Client: Which surface of the target does this nanobody cover?

Consultant: A mostly helical face of a CheY-like response regulator receiver domain from Alphaproteobacteria, where hydrophobic side chains lie among threonines and charged residues.

Client: Here is the target: MLSGSCVLVVEDDPLIAMVICDNVESVGGTVAGPFSTVGEALTFLTQAKIDAAIVDANLRDRDVTPLALFLMETAIPFIVYSAAGLPPELHAQHPDLPLVMKPGKPLERLFALLRNGATDAL

And the starting nanobody: ELQLVESGGGLVQAGGSLTVSCAASGRPVSEFILGWSRQAPGKERELVAVIFRRGALDYADTVKGRFTISRDNAKNTLYLQMNSLKPEDTAMYYCAAIIRERELIIYWGQGTQVTVSG

Modelled complex:
Amino acid sequence: MLSGSCVLVVEDDPLIAMVICDNVESVGGTVAGPFSTVGEALTFLTQAKIDAAIVDANLRDRDVTPLALFLMETAIPFIVYSAAGLPPELHAQHPDLPLVMKPGKPLERLFALLRNGATDAL
Amino acid sequence: ELQLVESGGGLVQAGGSLTVSCAASGRPVSEFILGWSRQAPGKERELVAVIFRRGALDYADTVKGRFTISRDNAKNTLYLQMNSLKPEDTAMYYCAAIIRERELIIYWGQGTQVTVSG
């Protein structure tokens, strides 16, 4: 479960952000954010620890690329939740990044990513 | 253990330029994500520039085009070149080094004051 886990939510649509935050809290997680910009999220990440992230591919200030690089370089699991897919250059360099197309279920995918192999094996 | 010491802050006239430096000791800067944050009195700290381990760069919109982050691995030093300075750039500037080992570790310097008059 996500009980005690902190999930970063970066999403510029306030209704989508509210749904994601409600879903995280409903399974015992806590929400960092929600943030609507890459800049806010990166500033937060220099000051606090998180366990996982759900991030939009395009934010109010710029696309997700620098945030994805941060999450990859710090080994934080994350799902990109997008209406249009990954930014082209990010996709070319990292085609295996976990992507959920809107209106999918990014938290269920994140949970499966974190727990699926270990949980199934038990 | 990593230690970070900023230098090069001072008073500068609006429209002017200044470079601040962050000397690192204890570990190579190439192991870290490196960044500059700033904090003006009464405001929250803001990340203004970052250089990732493989060299990708990112800037806050408020400084993009005016500030340049760079690192010199041989000198173990991080730089922030600030051009076209504005009074709103007045802040204490901190360098940061971020690494994931068992957990995320963030090292901060003590800061260097940049004051932009005019």
């Amino acid at each position: 479960m996500l009980s005690g886990s902190c999930v970063l939510v970066v999403e510029d649509d306030p209704l989508i952000a509210m749904v994601i935050c409600d879903n995280v809290e409903s399974v015992g997680g806590t929400v960092a954010g929600p943030f609507s910009t890459v800049g806010e999220a990166l500033t937060f990440l220099t000051q606090a620890k998180i366990d996982a992230a759900i991030v939009d591919a395009n934010l109010r200030d710029r696309d997700v690329t620098p945030l994805a690089l941060f999450l990859m370089e710090t080994a934080i699991p994350f799902i990109v939740y997008s209406a249009a897919g990954l930014p082209p250059e990010l996709h070319a360099q990292h085609p295996d990044l976990p992507l959920v197309m809107k209106p999918g279920k990014p938290l269920e995918r994140l949970f499966a990513l974190l727990r699926n192999g270990a949980t199934d094996a038990l | 253990e990593l230690q970070l010491v900023e230098s090069g802050g001072g008073l500068v006239q609006a429209g002017g330029s200044l470079t601040v430096s962050c000397a690192a000791s204890g570990r190579p800067v190439s192991e870290f994500i490196l960044g500059w944050s700033r904090q003006a009195p009464g405001k929250e700290r803001e990340l203004v520039a970052v250089i990732f381990r493989r060299g990708a760069l990112d800037y806050a919109d408020t400084v993009k085009g005016r500030f340049t982050i760079s690192r010199d691995n041989a000198k173990n030093t991080l730089y922030l070149q600030m051009n076209s300075l504005k009074p709103e750039d007045t802040a204490m500037y901190y360098c940061a080094a971020i690494i994931r080992e068992r957990e995320l570790i963030i090292y901060w310097g003590q800061g260097t004051q940049v004051t932009v008059s005019g």

How do they meet?

Consultant: Every structure and outcome here is computed, not measured. Numbering runs sequentially along each chain, without an antibody scheme. The binder's CDR1 and CDR2 cover target P66, L69, F70 and E73, CDR3 reaches target T74, and framework residues lie against target L42, T43 and T46. Binder D58 and E103 form salt bridges with target R62 and K49, respectively.

Client: What happens in the first round, with F52M/R53K in CDR2?

Consultant: The pair ranks higher and becomes the running best. M52 keeps the phenylalanine's contacts with target P66, F70 and E73, though here it misses L69. K53 holds target E73 as the arginine did. Binder R54 gains a backbone hydrogen bond to target E73, and binder I106 reaches target Q47. Flexible methionine may let the loop settle, but neither substitution can be credited alone.

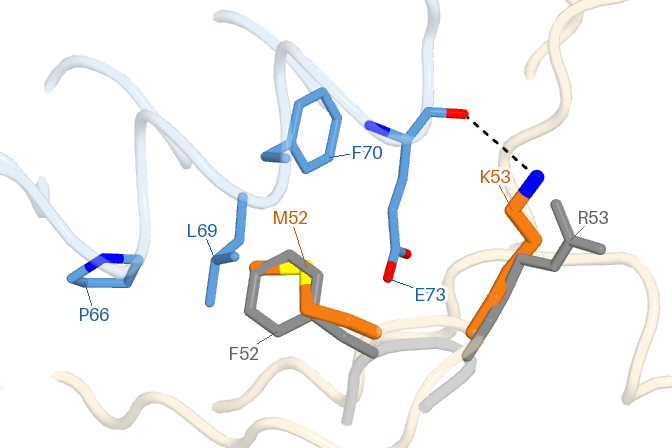
F52M/R53K beside target P66, L69, F70 and E73, with old side chains gray, new ones orange and target residues blue. These views use one predicted model apiece and draw its polar contacts as dashes; a bond that most other predictions lack is treated as absent in the text.

Client: And R100V, in CDR3?

Consultant: It ranks far lower. R100 rests against target T74 and hydrogen-bonds to its backbone; with valine, no reliable binding arrangement emerges. A short hydrocarbon side chain cannot donate that bond, which may explain the drop.

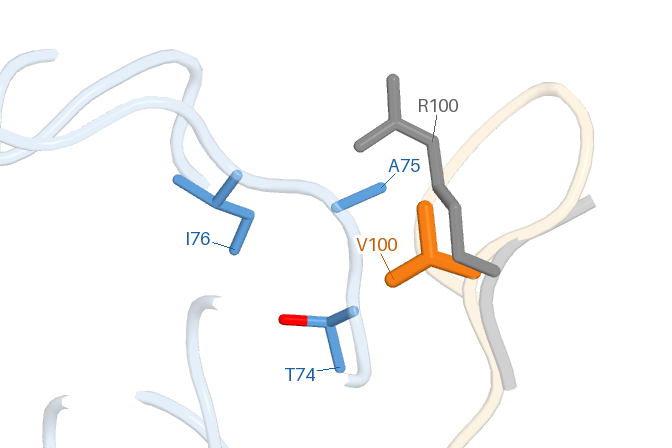
R100V overlaid on the earlier pose, near target T74, A75 and I76.

Client: What about I33K/R100L, spanning CDR1 and CDR3?

Consultant: The calculation strongly disfavors it, and the binder's placement becomes uncertain. Lysine brings charge where I33 lay against target F70 and E73, while leucine cannot supply R100's hydrogen bond. Either could be responsible.

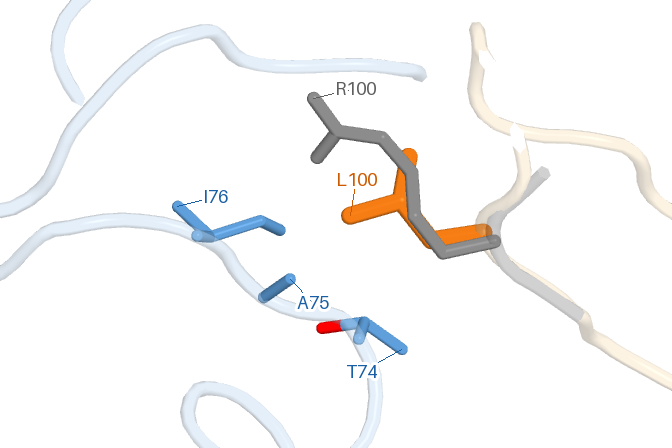
R100L superimposed on the earlier pose, with target T74, A75 and I76.

Client: How does L104M fare in CDR3?

Consultant: It comes out ahead in the prediction and is carried forward. L104 touched target K49 and T74, with a backbone hydrogen bond to K49, whereas M104 retains only the T74 contact. Those contacts do not explain the gain.

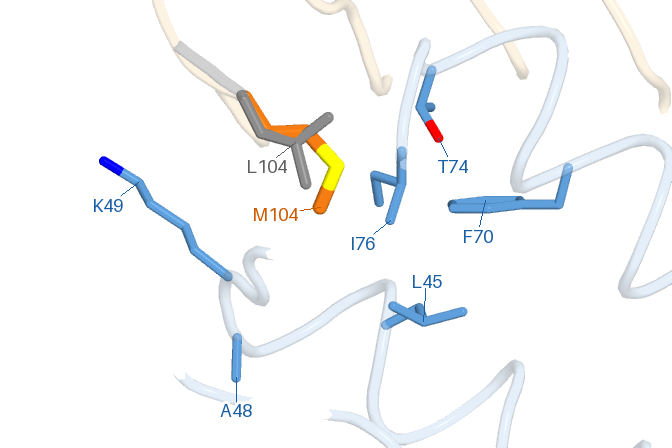
L104M among target L45, A48, K49, F70, T74 and I76.

Client: What does R100T do?

Consultant: It is predicted to be very damaging. The arginine's hold on target T74 gives way to a complex that cannot be modelled with confidence. Threonine can hydrogen-bond but is short, so together with valine it suggests that this position needs reach as well as a donor.

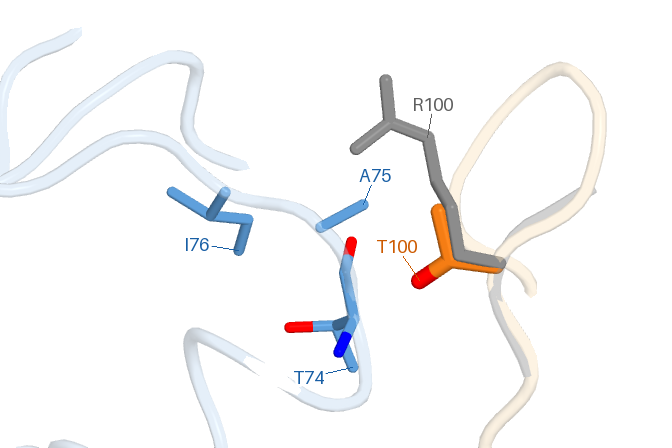
R100T placed on the earlier pose, beside target T74, A75 and I76.

Client: And D58F, in CDR2?

Consultant: That is a poorer predicted binder. The ring keeps contact with target R62 and P66 and adds V38, G39 and L42, but the salt bridge to R62 disappears. Binder Y59 also loses its backbone hydrogen bond to that arginine, and binder D61 its salt bridge. Wider packing apparently cannot repay the loss of this polar network.

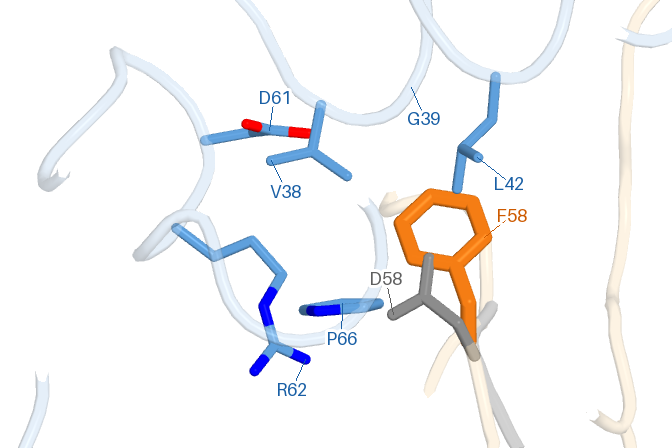
D58F with target V38, G39, L42, D61, R62 and P66.

Client: Where does I98F, in CDR3, land?

Consultant: It ranks lower. I98 only grazes target T46, F70 and T74. Phenylalanine sits firmly against T46 and F70, and binder K53 gains a hydrogen bond to the backbone of target E73. The contacts leave the decline unexplained.

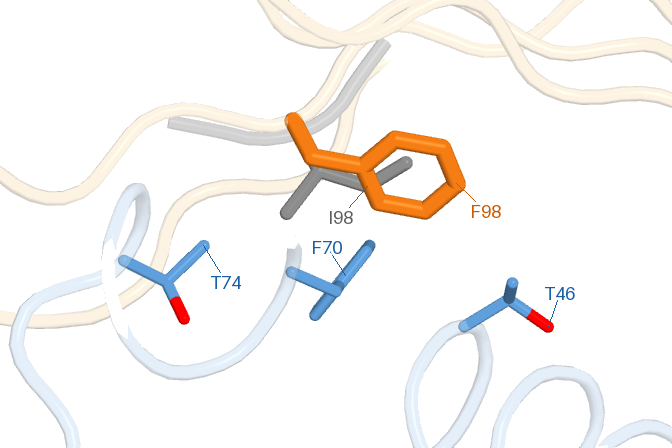
I98F next to target T46, F70 and T74.

Client: What comes of M52N?

Consultant: It falls far behind in the prediction, with no dependable pose. In the running best, M52 lies against target P66, L69, F70 and E73. That patch is largely nonpolar, and probably offers a short amide little in return for shedding its water.

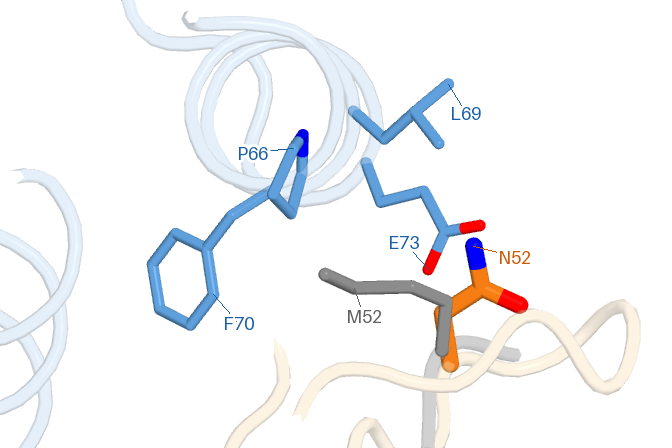
M52N overlaid on the earlier pose, facing target P66, L69, F70 and E73.

Client: How about I33R/R54S, in CDR1 and CDR2?

Consultant: This pair ranks much lower, and its docking is unresolved. Beforehand, I33 touched target F70 and E73, and R54 bonded to E73 through its own backbone. Serine could in principle keep that bond, so I suspect the bulky charge beside F70, though this round cannot separate the substitutions.

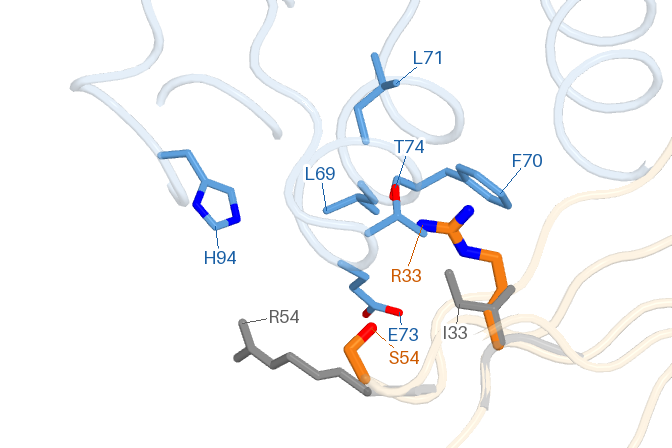
I33R/R54S set on the earlier pose, with target residues including L69, F70, E73 and T74.

Client: And I106T, in CDR3?

Consultant: It is favored by the calculation and joins the running best. Isoleucine's packing against target T46 and Q47 is exchanged for a hydrogen bond to the backbone of T46. Threonine keeps the branched shape while adding a hydroxyl, which plausibly suits an accessible backbone group.

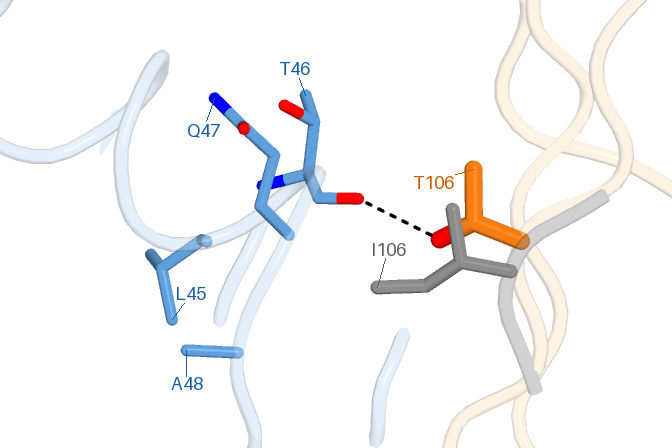
I106T alongside target L45, T46, Q47 and A48.

Client: What is the outcome for I33L/I98V?

Consultant: It is a far poorer predicted binder, with no trustworthy placement. I33 sat against target F70 and E73, while I98 just brushed T46 and F70. Both substitutions preserve hydrophobicity, so shape or size seems to matter at one or both sites.

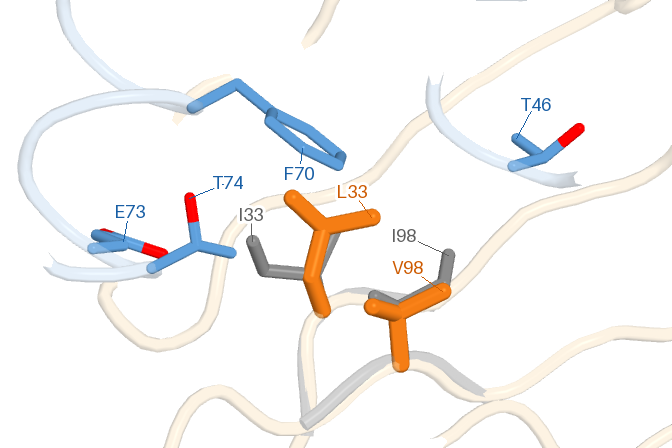
I33L/I98V superimposed on the earlier pose, near target T46, F70, E73 and T74.

Client: What about M104S?

Consultant: It is heavily disfavored by the calculation. M104 now contacts target F70 and T74, whereas the serine variant yields no convincing complex. Since leucine and methionine both support an interface, the position probably needs a sizeable nonpolar side chain.

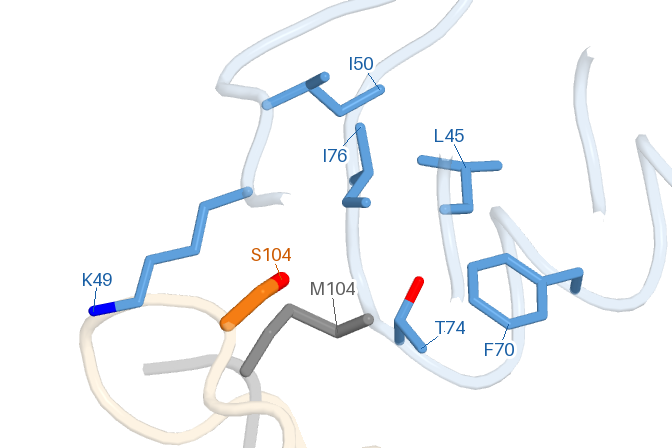
M104S with target L45, K49, I50, F70, T74 and I76.

Client: How does I33D/M52V compare?

Consultant: It comes out far behind, and the prediction cannot settle on a pose. Aspartate puts a negative charge where I33 met target F70 and the acidic E73. Valine shortens the side chain that spanned target P66, L69 and F70. Repulsion and lost packing are both plausible, and neither is isolated.

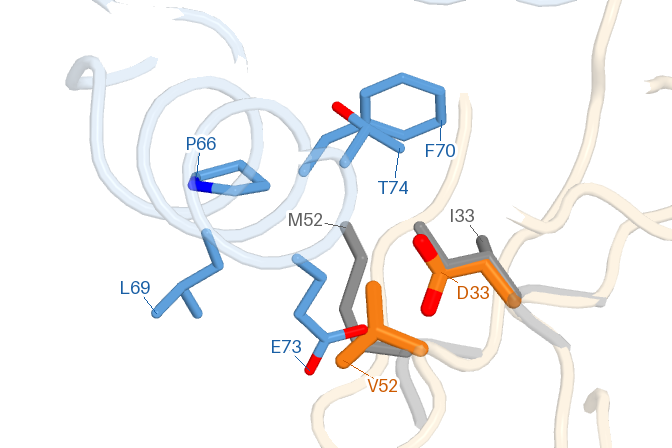
I33D/M52V laid over the earlier pose, beside target P66, L69, F70, E73 and T74.

Client: And I33Y/D58L?

Consultant: It ranks far lower, leaving the new contacts uncertain. Tyrosine may crowd the space I33 fills by target F70 and E73, and leucine cannot form D58's salt bridge with target R62. Their shares of the loss are unknown.

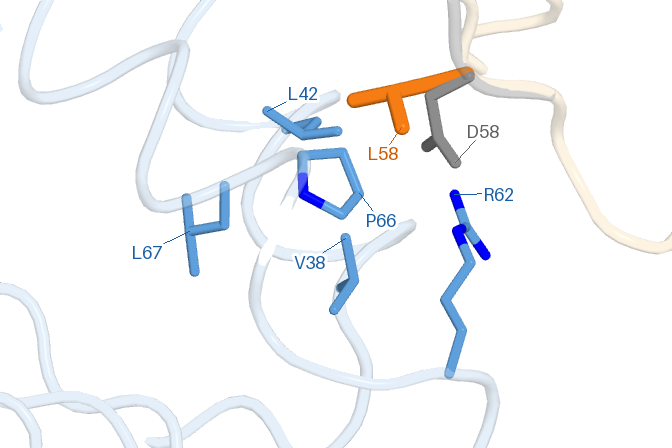
D58L mapped onto the earlier pose, among target V38, L42, R62, P66 and L67.

Client: What happens with M52I?

Consultant: The substitution is predicted to be severely damaging. Methionine's contacts with target P66, L69 and F70 vanish, and isoleucine touches only E73. Binder K53 and R54 also lose their backbone hydrogen bonds to that glutamate. Hydrophobicity alone seems insufficient: a shorter side chain, branched near the backbone, may miss the patch and displace the loop.

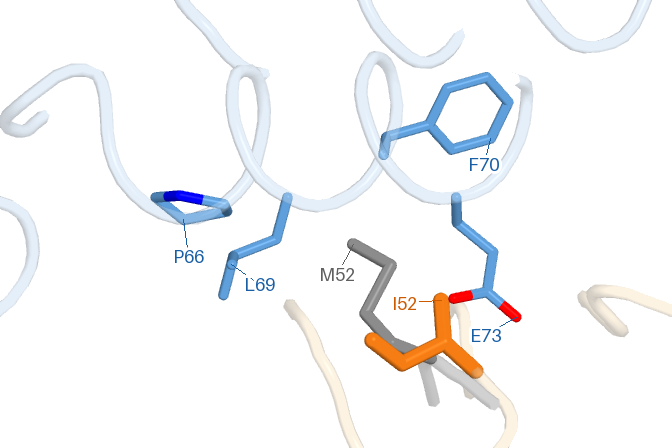
M52I beside target P66, L69, F70 and E73.

Client: How does D58S do?

Consultant: It is disfavored by the calculation. Serine still touches target P66, and binder T106 gains packing against target T46, but the bonds from binder D58, Y59 and D61 to target R62 are all lost. Small serine and large phenylalanine both fall short, which points to the missing negative charge.

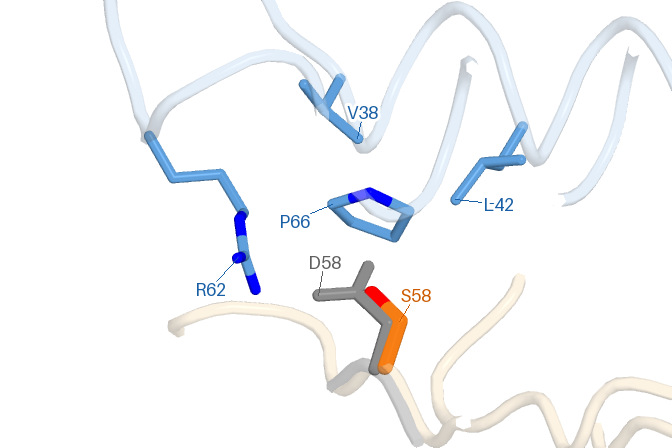
D58S near target V38, L42, R62 and P66.

Client: And M52F/D58W?

Consultant: The pair ranks lower. F52 covers target P66, L69 and F70 as methionine does and adds E73, though binder R54 loses its backbone bond there. W58 lies against target G39, L42 and P66, but the network around target R62 is gone again. That echoes the single substitutions at 58, although F52 may contribute.

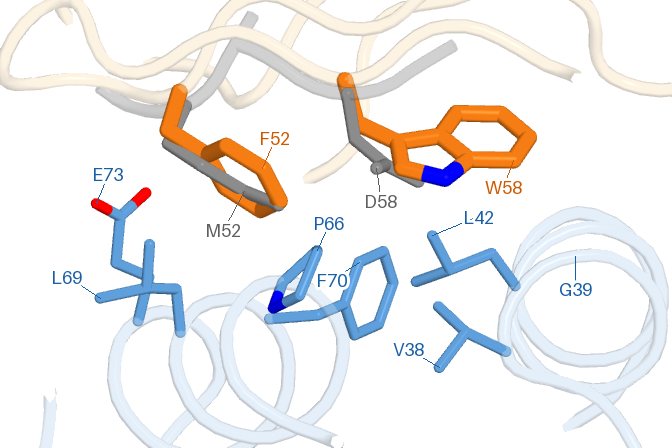
M52F/D58W with target V38, G39, L42, P66, L69, F70 and E73.

Client: Which design is best overall?

Consultant: The one carrying F52M/R53K/L104M/I106T. It is a far better predicted binder than the start, and its interface is modelled with confidence.

Its sequence is: ELQLVESGGGLVQAGGSLTVSCAASGRPVSEFILGWSRQAPGKERELVAVIMKRGALDYADTVKGRFTISRDNAKNTLYLQMNSLKPEDTAMYYCAAIIREREMITYWGQGTQVTVSG

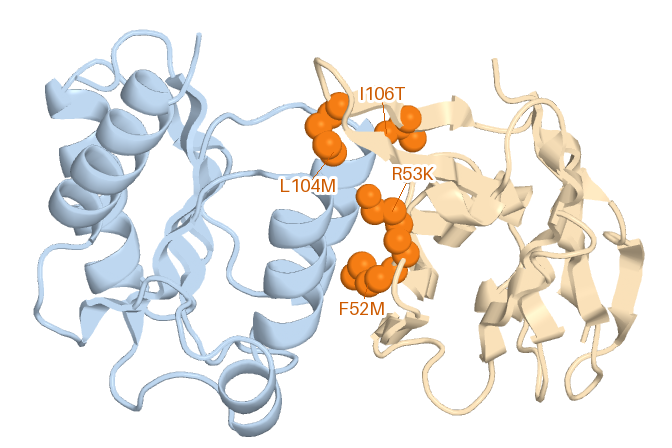
The final complex, with the target pale blue, the binder pale orange and side chains that differ from the start as orange spheres.

Client: So what does this target want from a binder?

Consultant: The predictions favor well-fitted nonpolar side chains around target F70: isoleucine at binder position 33, and long, flexible methionines at 52 and 104. The case for I33 is less direct, since it never changes alone.

They also favor polar anchors: an acidic residue at binder 58 facing target R62, arginine at 100 reaching the backbone of target T74 and A75, and a small hydroxyl-bearing side chain at 106 for the backbone of target T46. The best design keeps the backbones of binder 53 and 54 bonded to target E73. Binder L47, E103 and W108 make contacts too, but remain untested.

The calculation disfavors shortening 100, removing the charge at 58, putting small polar residues at 52 or 104, and placing isoleucine at 52. Aromatic rings at 58 or 98 add packing yet rank lower, so extra contact alone does not make a better predicted binder.